The target is a DUF3037 domain-containing protein.

Target sequence: MPAGEPFAYAVLRVIPDLERGECVNAGVVLFCRRARFLEARTAVDEARLHALAPTADGVAIAAYLRTLELIAAGDPAGGPVAAQEPSERFHWLVAPASTIVQPSTVHTGLTQDAPATLTRLMTRLVG

Starting antibody Fv, numbered sequentially along each chain: VH: QVQLQESGPGLVKPSETLSLTCTVSGGGSIEGGYFWTWIRQSPGKGLEWIGHIFGGEYTEYNPSLKSRLTISIDTSKTQFSLKLSSVTAADTAIYYCVRVDFIRLYLIWGQGTMVTVSS VL: DIQMTQSPSSLSASVGDRVTITCQASQDIYDDLNWYQQKPGKAPKLLIYDAKKLQTGVPSRFSGSGSGTDFTFTISSLQPEDIATYFCQHDYDLPTAFGGGTKVEIK

Modelled complex:
Amino acid sequence: MPAGEPFAYAVLRVIPDLERGECVNAGVVLFCRRARFLEARTAVDEARLHALAPTADGVAIAAYLRTLELIAAGDPAGGPVAAQEPSERFHWLVAPASTIVQPSTVHTGLTQDAPATLTRLMTRLVG
Amino acid sequence: QVQLQESGPGLVKPSETLSLTCTVSGGGSIEGGYFWTWIRQSPGKGLEWIGHIFGGEYTEYNPSLKSRLTISIDTSKTQFSLKLSSVTAADTAIYYCVRVDFIRLYLIWGQGTMVTVSS
Amino acid sequence: DIQMTQSPSSLSASVGDRVTITCQASQDIYDDLNWYQQKPGKAPKLLIYDAKKLQTGVPSRFSGSGSGTDFTFTISSLQPEDIATYFCQHDYDLPTAFGGGTKVEIK
């Protein structure tokens, strides 16, 4: 198969009770430097979230995930980090955190179509 | 601090295989976000990208060398290697191993090792 | 393959002088151009990436400009520690390639 462009991604996980550490996958952030592509997509399965944590604040979680999407897009509504270069925004989005939404470790691969790869990863890992 | 060190014979006979190993020390795994790269520098030809491996399996090679070249990685030993077959005097150079963070473009270079191809 | 033509091949300047080095790509590489410094006996060090962005820890007297096919590297006020050979490199496609280098010396 022909080689593609290198990319990096992380899964965005919701951990509603940090002491318990149980999580549900709720998004993917993907960066492909040569395609000049950075996007985070999020989707919360409310049934899974409530099965895991019946008292979780789904509205607050969704708002936080939306902020991550805005930061990835470079939208000023996402705050000061959104003004940084894409590589710095990705670095920030995948930095280890102890918040309710946390990134996985970074994974890499090759893509010939970064948006399509993000769609496939959302289906496989979040969907 | 992460450090890279090249090792291998400094003298290789024409038509034989040049084999180098880069040992990665100073912590950190071989995971995510890096090109494990070989670059060489000859006195008359300057700097030349040889190739790299990333993700434990994906290789990309300079087309001028591709038919003679193998780059591999052993993640359990935090080492990666270069094999270049059928060498000639044109392959005499300083060989560098380089870790390239392809997200932030931070580079860590080895010290370089001189390889001479001669009878 | 994309070729990088770098000039001059060498230059001499006095401490405090402004030094300018150019690179030309054989095709449009947008801003995918890097500048490296190599001191004798040492591996190259990345100074500038994406034509004009300064790498962490690099002094502000170094700068880059240009896009497309014509690129310029500048040292605004040459210091004694800047004696080195400087290289451009495109990173637009594979194989990536380096310019021939510019040796900078003090008069």
């Amino acid at each position: 198969m022909p080689a593609g462009e290198p990319f990096a991604y992380a899964v965005l996980r919701v951990i509603p009770d940090l002491e318990r550490g149980e999580c549900v996958n709720a998004g993917v952030v993907l960066f492909c430097r040569r395609a000049r592509f950075l996007e985070a997509r999020t989707a919360v399965d409310e049934a899974r979230l409530h099965a895991l944590a019946p008292t979780a604040d789904g509205v607050a979680i969704a708002a936080y995930l939306r902020t991550l999407e805005l930061i990835a897009a470079g939208d000023p509504a996402g705050g000061p980090v959104a003004a940084q270069e894409p590589s710095e925004r990705f670095h920030w989005l995948v930095a280890p955190a102890s918040t309710i939404v946390q990134p996985s470790t970074v994974h890499t691969g090759l893509t010939q179509d970064a948006p399509a790869t993000l769609t496939r990863l959302m289906t496989r890992l979040v969907g | 601090q992460v450090q890279l060190q090249e090792s291998g014979p400094g003298l290789v006979k024409p038509s034989e295989t040049l084999s180098l190993t880069c040992t990665v020390s100073g912590g950190g795994s071989i995971e995510g976000g890096y090109f494990w790269t070989w670059i060489r520098q000859s006195p008359g030809k300057g700097l030349e990208w040889i190739g790299h491996i990333f993700g434990g399996e994906y290789t990309e090679y300079n087309p001028s060398l591709k038919s003679r070249l193998t780059i591999s990685i052993d993640t359990s030993k935090t080492q990666f290697s270069l094999k270049l077959s059928s060498v000639t005097a044109a392959d005499t150079a300083i060989y560098y191993c380089v870790r390239v963070d392809f997200i932030r473009l931070y580079l860590i270079w080895g010290q370089g090792t001189m390889v001479t191809v001669s009878s | 393959d994309i070729q990088m033509t770098q000039s001059p091949s060498s230059l001499s300047a006095s401490v405090g002088d402004r030094v300018t080095i150019t690179c030309q790509a054989s095709q449009d590489i947008y801003d995918d151009l890097n500048w490296y410094q190599q001191k004798p006996g040492k591996a190259p060090k990345l100074l500038i990436y994406d034509a004009k962005k300064l790498q962490t820890g690099v002094p502000s007297r170094f700068s880059g400009s240009g896009s497309g096919t014509d690129f310029t590297f500048t040292i605004s006020s040459l210091q004694p520690e800047d004696i080195a050979t400087y290289f451009c490199q495109h990173d637009y496609d594979l194989p990536t390639a380096f310019g021939g280098g510019t040796k900078v010396e003090i008069k």

All structures and binding outcomes described here were predicted by computation, and none was measured in an assay.

The first design made the edit VL L94->D, and its predicted effect on binding was positive. The leucine, in CDR-L3, had only grazed target R34, whereas the aspartate formed a salt bridge with it. Pairing this helical arginine with an opposite charge probably explained the gain, and this became the working design.

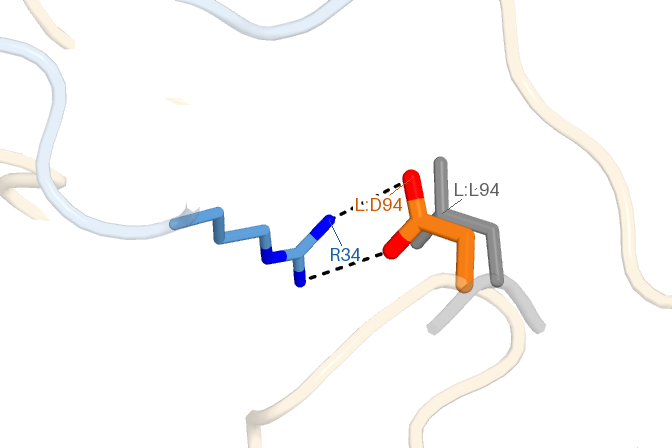
VL L94->D beside target R34, with the old side chain in gray, the new one in orange and the target in blue. Throughout, dashed lines are the polar contacts of just the one model drawn; a bond that most other predictions lack is treated as absent in the text.

Under VH L105->G, the predicted affinity moved downward. This CDR-H3 leucine had rested against target R33, and glycine had no side chain to offer. VH F102 also lost its backbone hydrogen bond to that arginine, suggesting that the leucine helped hold the loop in place. A new salt bridge from VL D32 to target R33 did not compensate, and the leucine stayed.

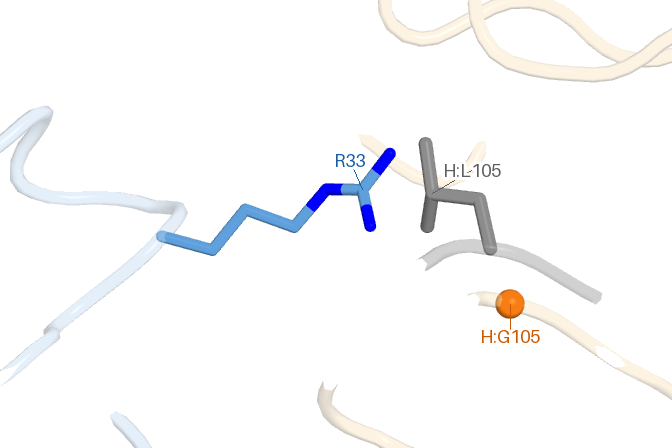
VH L105->G beside target R33.

Together, VH F54->R, VH Y58->R and VL D50->E were predicted to make the binder stick far less tightly. The two CDR-H2 rings had covered target P6 and the T108 to L110 strand, while the CDR-L2 aspartate had paired with target R33. Afterwards the binder could not be placed reliably. Arginines plausibly suited that largely nonpolar patch poorly, though no edit was tested alone. All were discarded.

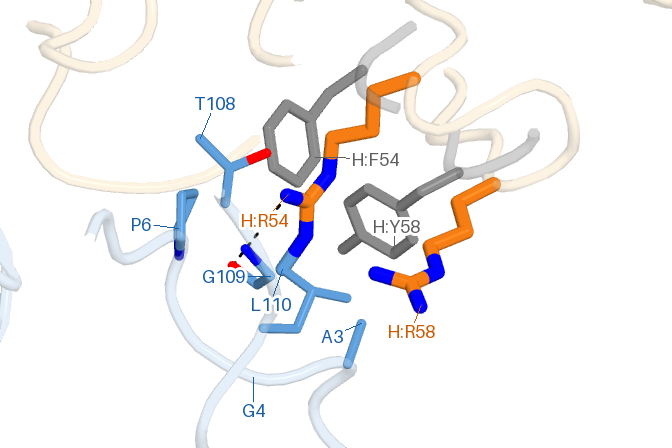
VH F54->R and Y58->R near target P6, T108, G109 and L110.

Once VH E60->N and VL Y92->K were made, the modelled binder gripped about as tightly as the working design. VH position 60, in CDR-H2, had no lasting target contact with either residue, and VL position 92, in CDR-L3, only brushed target R34 before and after. These side chains seemed to contribute little, and neither edit was kept.

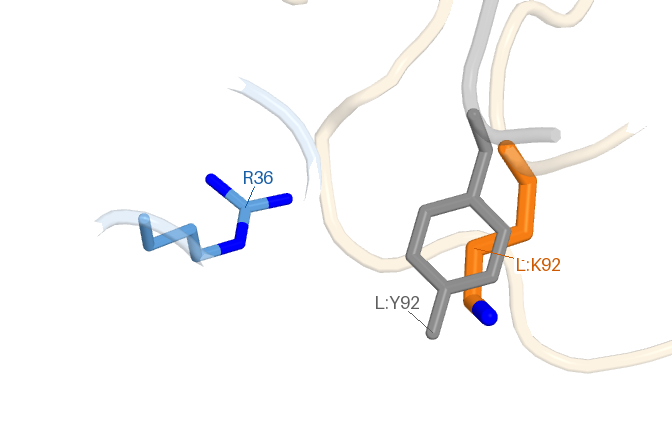
VL Y92->K shown with target R36.

The computed effect of VH G55->L with VH Y58->D was negative. In CDR-H2, the leucine gained only a glancing contact with target T108, and the aspartate lay against target L110 as the tyrosine had. A charge beside that hydrophobic residue may have been costly, or the loop may have needed glycine's flexibility. The working design was unchanged.

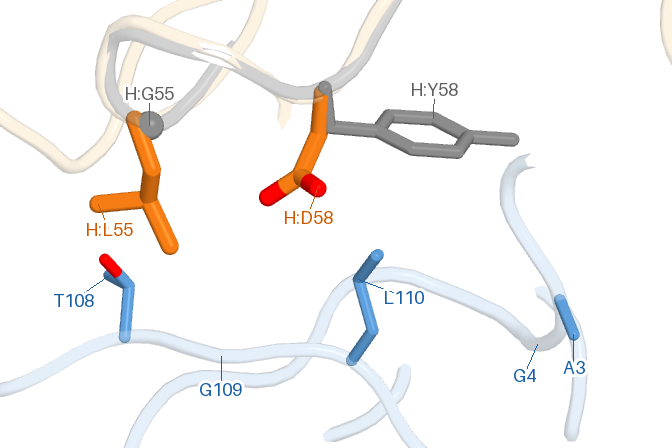
VH G55->L and Y58->D near target T108, G109 and L110.

Under VL D91->E and VL Y92->F, the predicted affinity hardly moved. In CDR-L3, position 91 traded a salt bridge with target R34 for a backbone hydrogen bond to it, and the phenylalanine merely skimmed target R34 and R36. One polar contact may have roughly replaced the other. Neither edit was carried forward.

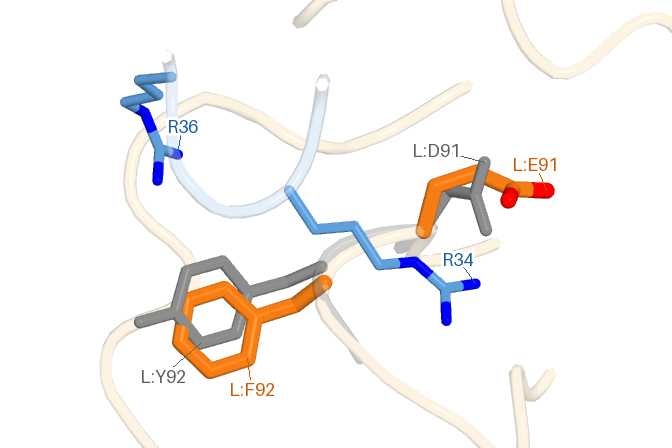
VL D91->E and Y92->F beside target R34 and R36.

Put simply, VH F102->D, VL Y30->E and VL D91->E made the modelled binder stick far less tightly. No dependable arrangement of the complex emerged. The CDR-H3 phenylalanine had nestled against target P6, F7 and T108, with its backbone bonded to target R33. Losing that ring was the likeliest cause, since VL Y30 had scarcely reached target R36 and VL D91->E had been tolerated in the previous combination. The edits were dropped.

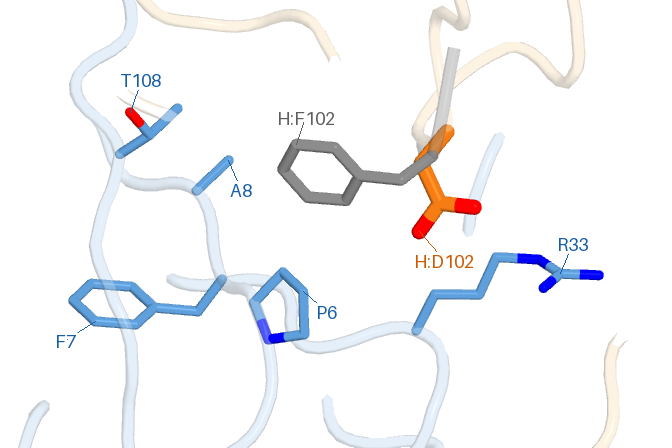
VH F102->D among target P6, F7, A8, R33 and T108.

With VL D32->Y in place, the binder was expected to grip about as tightly as the working design. This CDR-L1 position gave up its salt bridge with target R36, but the tyrosine lay along target R34 and R36 and hydrogen-bonded to the backbone of the former. VL D50 also picked up a salt bridge with target R36. The exchange appeared even, and the aspartate stayed.

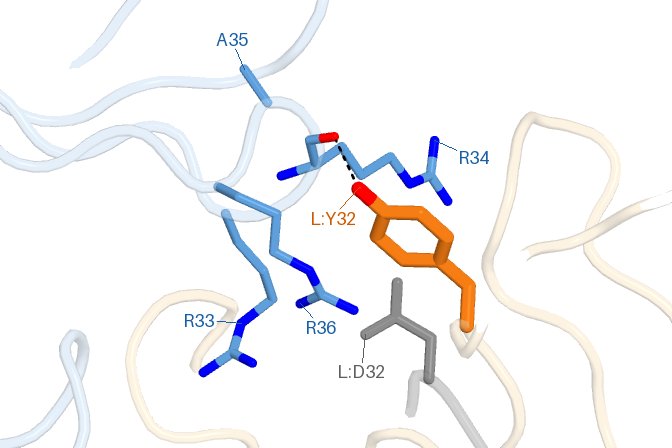
VL D32->Y beside target R33, R34, A35 and R36.

The predicted effect of VH F54->E with VL D32->G was strongly negative. The edits removed a ring that had touched target P6, T108, G109 and L110, along with an acid paired with target R36. The resulting complex was too uncertain to read contacts from. A charge on the nonpolar patch was again a suspect, although the glycine could have contributed. Both edits were set aside.

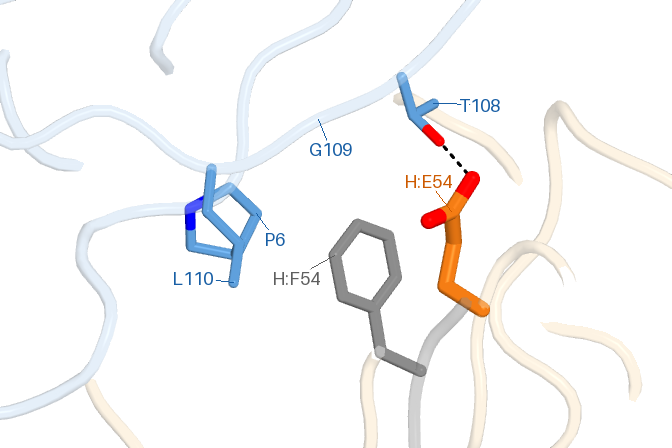
VH F54->E near target P6, T108, G109 and L110.

Under VH L105->I and VL D94->E, the computed affinity fell steeply. The leucine had leaned on target R33 and the aspartate had paired with target R34, but the edited binder had no trustworthy placement. Isoleucine branches closer to the backbone and glutamate reaches farther, so geometry may have mattered, yet the contacts did not explain so large a loss. The working design stood.

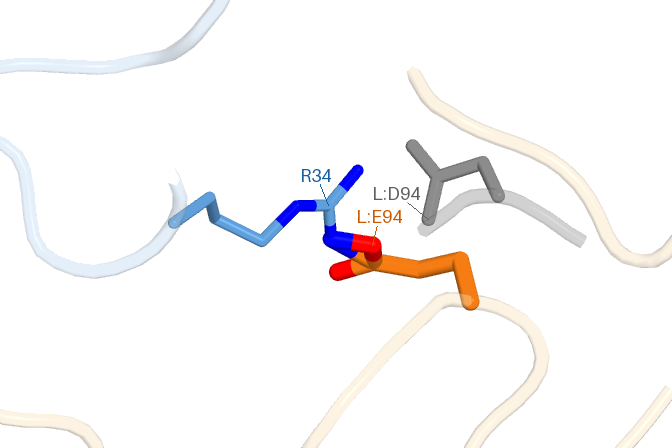
VL D94->E beside target R34.

Combining VH F102->Y, VL D32->Y and VL D94->L was predicted to make the binder stick more tightly. VH Y102 hydrogen-bonded to the backbones of target P6 and R33. It left target T108 but reached A8 and F31, which VH I103 ceased to touch. VL Y32 again lay along target R34 and R36.

There were apparent costs: VL positions 94 and 50 lost their salt bridges with target R34 and R33, respectively, and VL K53 came near the like charge of target R36. Since VL D32->Y had been neutral alone and VL D94->L undid an earlier gain, VH Y102 was the likeliest source of improvement, though it was not isolated. All three edits entered the working design.

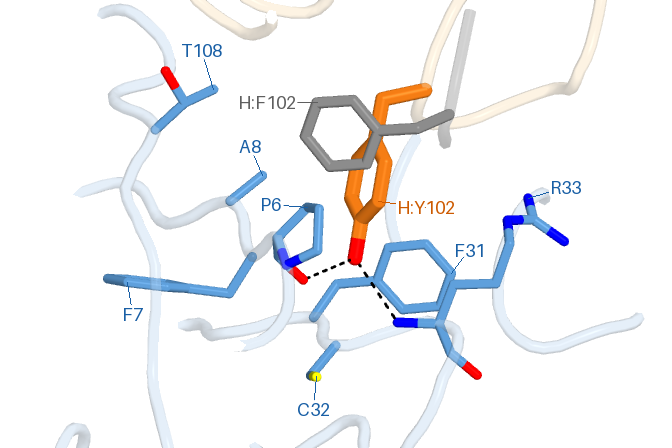
VH F102->Y among target P6, F7, A8, F31 and R33.

Once VH F54->L and VH Y102->F were made, the modelled grip was far looser than the working design's. The leucine retained target L110 but lost P6 and T108, and VH Y58 lost target G109. The phenylalanine lacked the tyrosine's hydrogen bonds and ceded target A8 and F31 to VH I103. Reduced coverage and lost polar anchoring probably outweighed the restored salt bridge between VL D50 and target R33. Neither edit was kept.

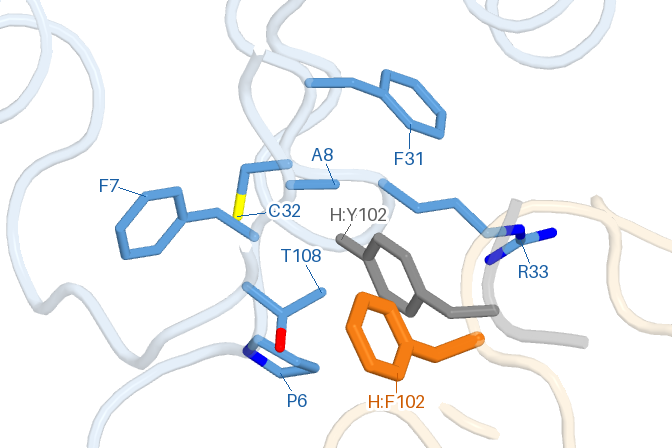
VH Y102->F among target P6, F7, A8, F31 and R33.

The computed effect of VH Y102->F with VL Y32->F was negative. Each edit removed a hydroxyl. VL F32 still lay against target R34 and R36 but lost its hydrogen bond, while VH F102 again lost its bonds to target P6 and R33 and its reach to A8 and F31. At least one hydroxyl therefore seemed useful, and both tyrosines stayed.

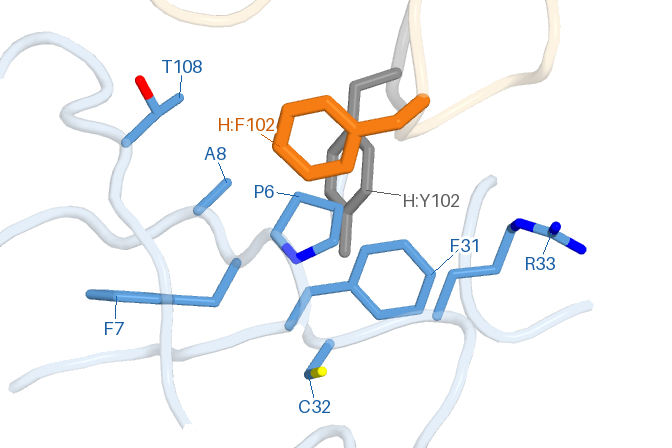
VH Y102->F shown with target P6, A8, F31, R33 and T108.

Under VH G33->N, VH I103->Y and VH L105->E, the predicted affinity declined. The CDR-H1 asparagine met target V106. In CDR-H3, position 103 gained a hydrogen bond to target H91 but left F90, and the glutamate lost touch with target R33 despite its opposite charge. The binder shifted, gaining backbone hydrogen bonds to target T108 while VH Y102 lost target P6. Disturbed CDR-H3 packing may have outweighed the new bonds, and the edits were discarded.

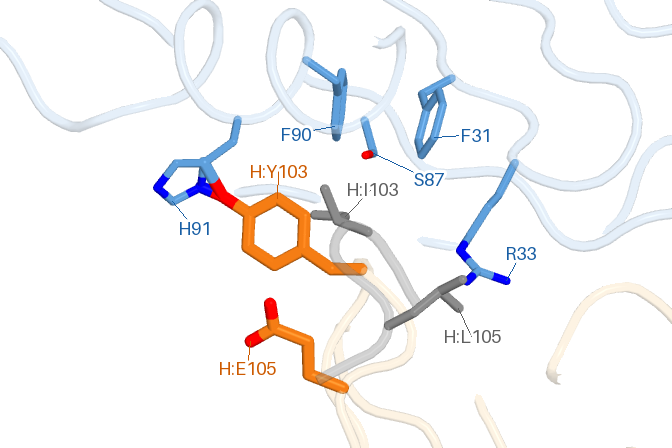
VH I103->Y and L105->E near target F31, R33, F90 and H91.

In the prediction, VL Y32->W with VL D93->S made the binder stick more tightly. The tryptophan gave up the hydrogen bond to the target R34 backbone but spread across target R33, R34 and R36. Position 93, in CDR-L3, only grazed target R34 either way. A broad aromatic face suits arginine side chains, making tryptophan the more plausible contributor, although the serine's role was not separated. Both edits were kept.

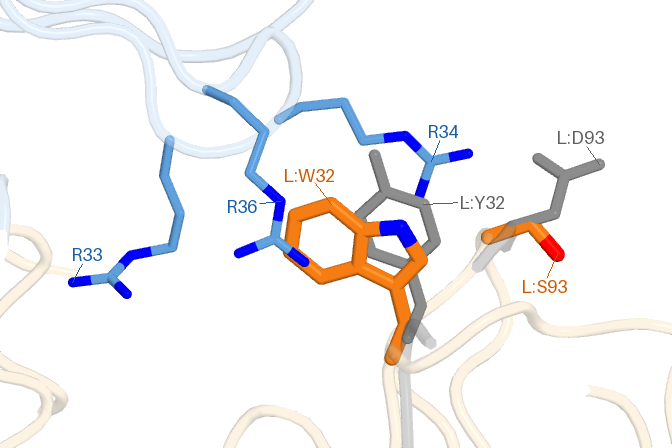
VL Y32->W and D93->S beside target R33, R34 and R36.

That design was the best overall, with a confidently modelled interface and far better predicted binding than the start. Its net edits were VH F102->Y, VL D32->W and VL D93->S.

Final sequence: VH: QVQLQESGPGLVKPSETLSLTCTVSGGGSIEGGYFWTWIRQSPGKGLEWIGHIFGGEYTEYNPSLKSRLTISIDTSKTQFSLKLSSVTAADTAIYYCVRVDYIRLYLIWGQGTMVTVSS VL: DIQMTQSPSSLSASVGDRVTITCQASQDIYDWLNWYQQKPGKAPKLLIYDAKKLQTGVPSRFSGSGSGTDFTFTISSLQPEDIATYFCQHDYSLPTAFGGGTKVEIK

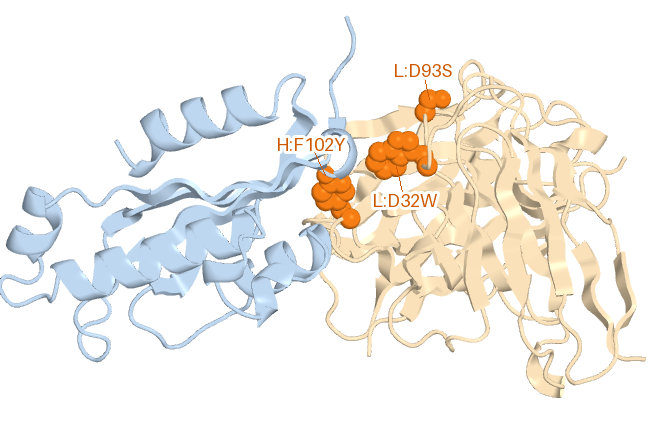
The final complex, with the target in pale blue, the binder in pale orange and side chains that differ from the start as orange spheres.

Overall, the predictions favored aromatic cover for target P6 and the T108 to L110 strand, supplied by VH F35, F54 and Y58. In CDR-H3, they favored tyrosine at VH 102, which combined ring contacts with hydrogen bonds to the target backbone. Beside it, the best design kept hydrophobic VH I103 against target F90 and H91, positive VH R104 paired with target E88, and VH L105 against target R33.

For target R33, R34 and R36, the predictions favored a large aromatic at VL 32, with the acids VL D31 and D50 paired to target R36 and VL K53 paired to target E85 nearby. Aspartate at VL 94 helped early but was not essential. The predictions disfavored designs that put charges in place of the VH 54, 58 or 102 rings, shrank VH F54 or replaced VH L105, although most of that evidence came from combined edits.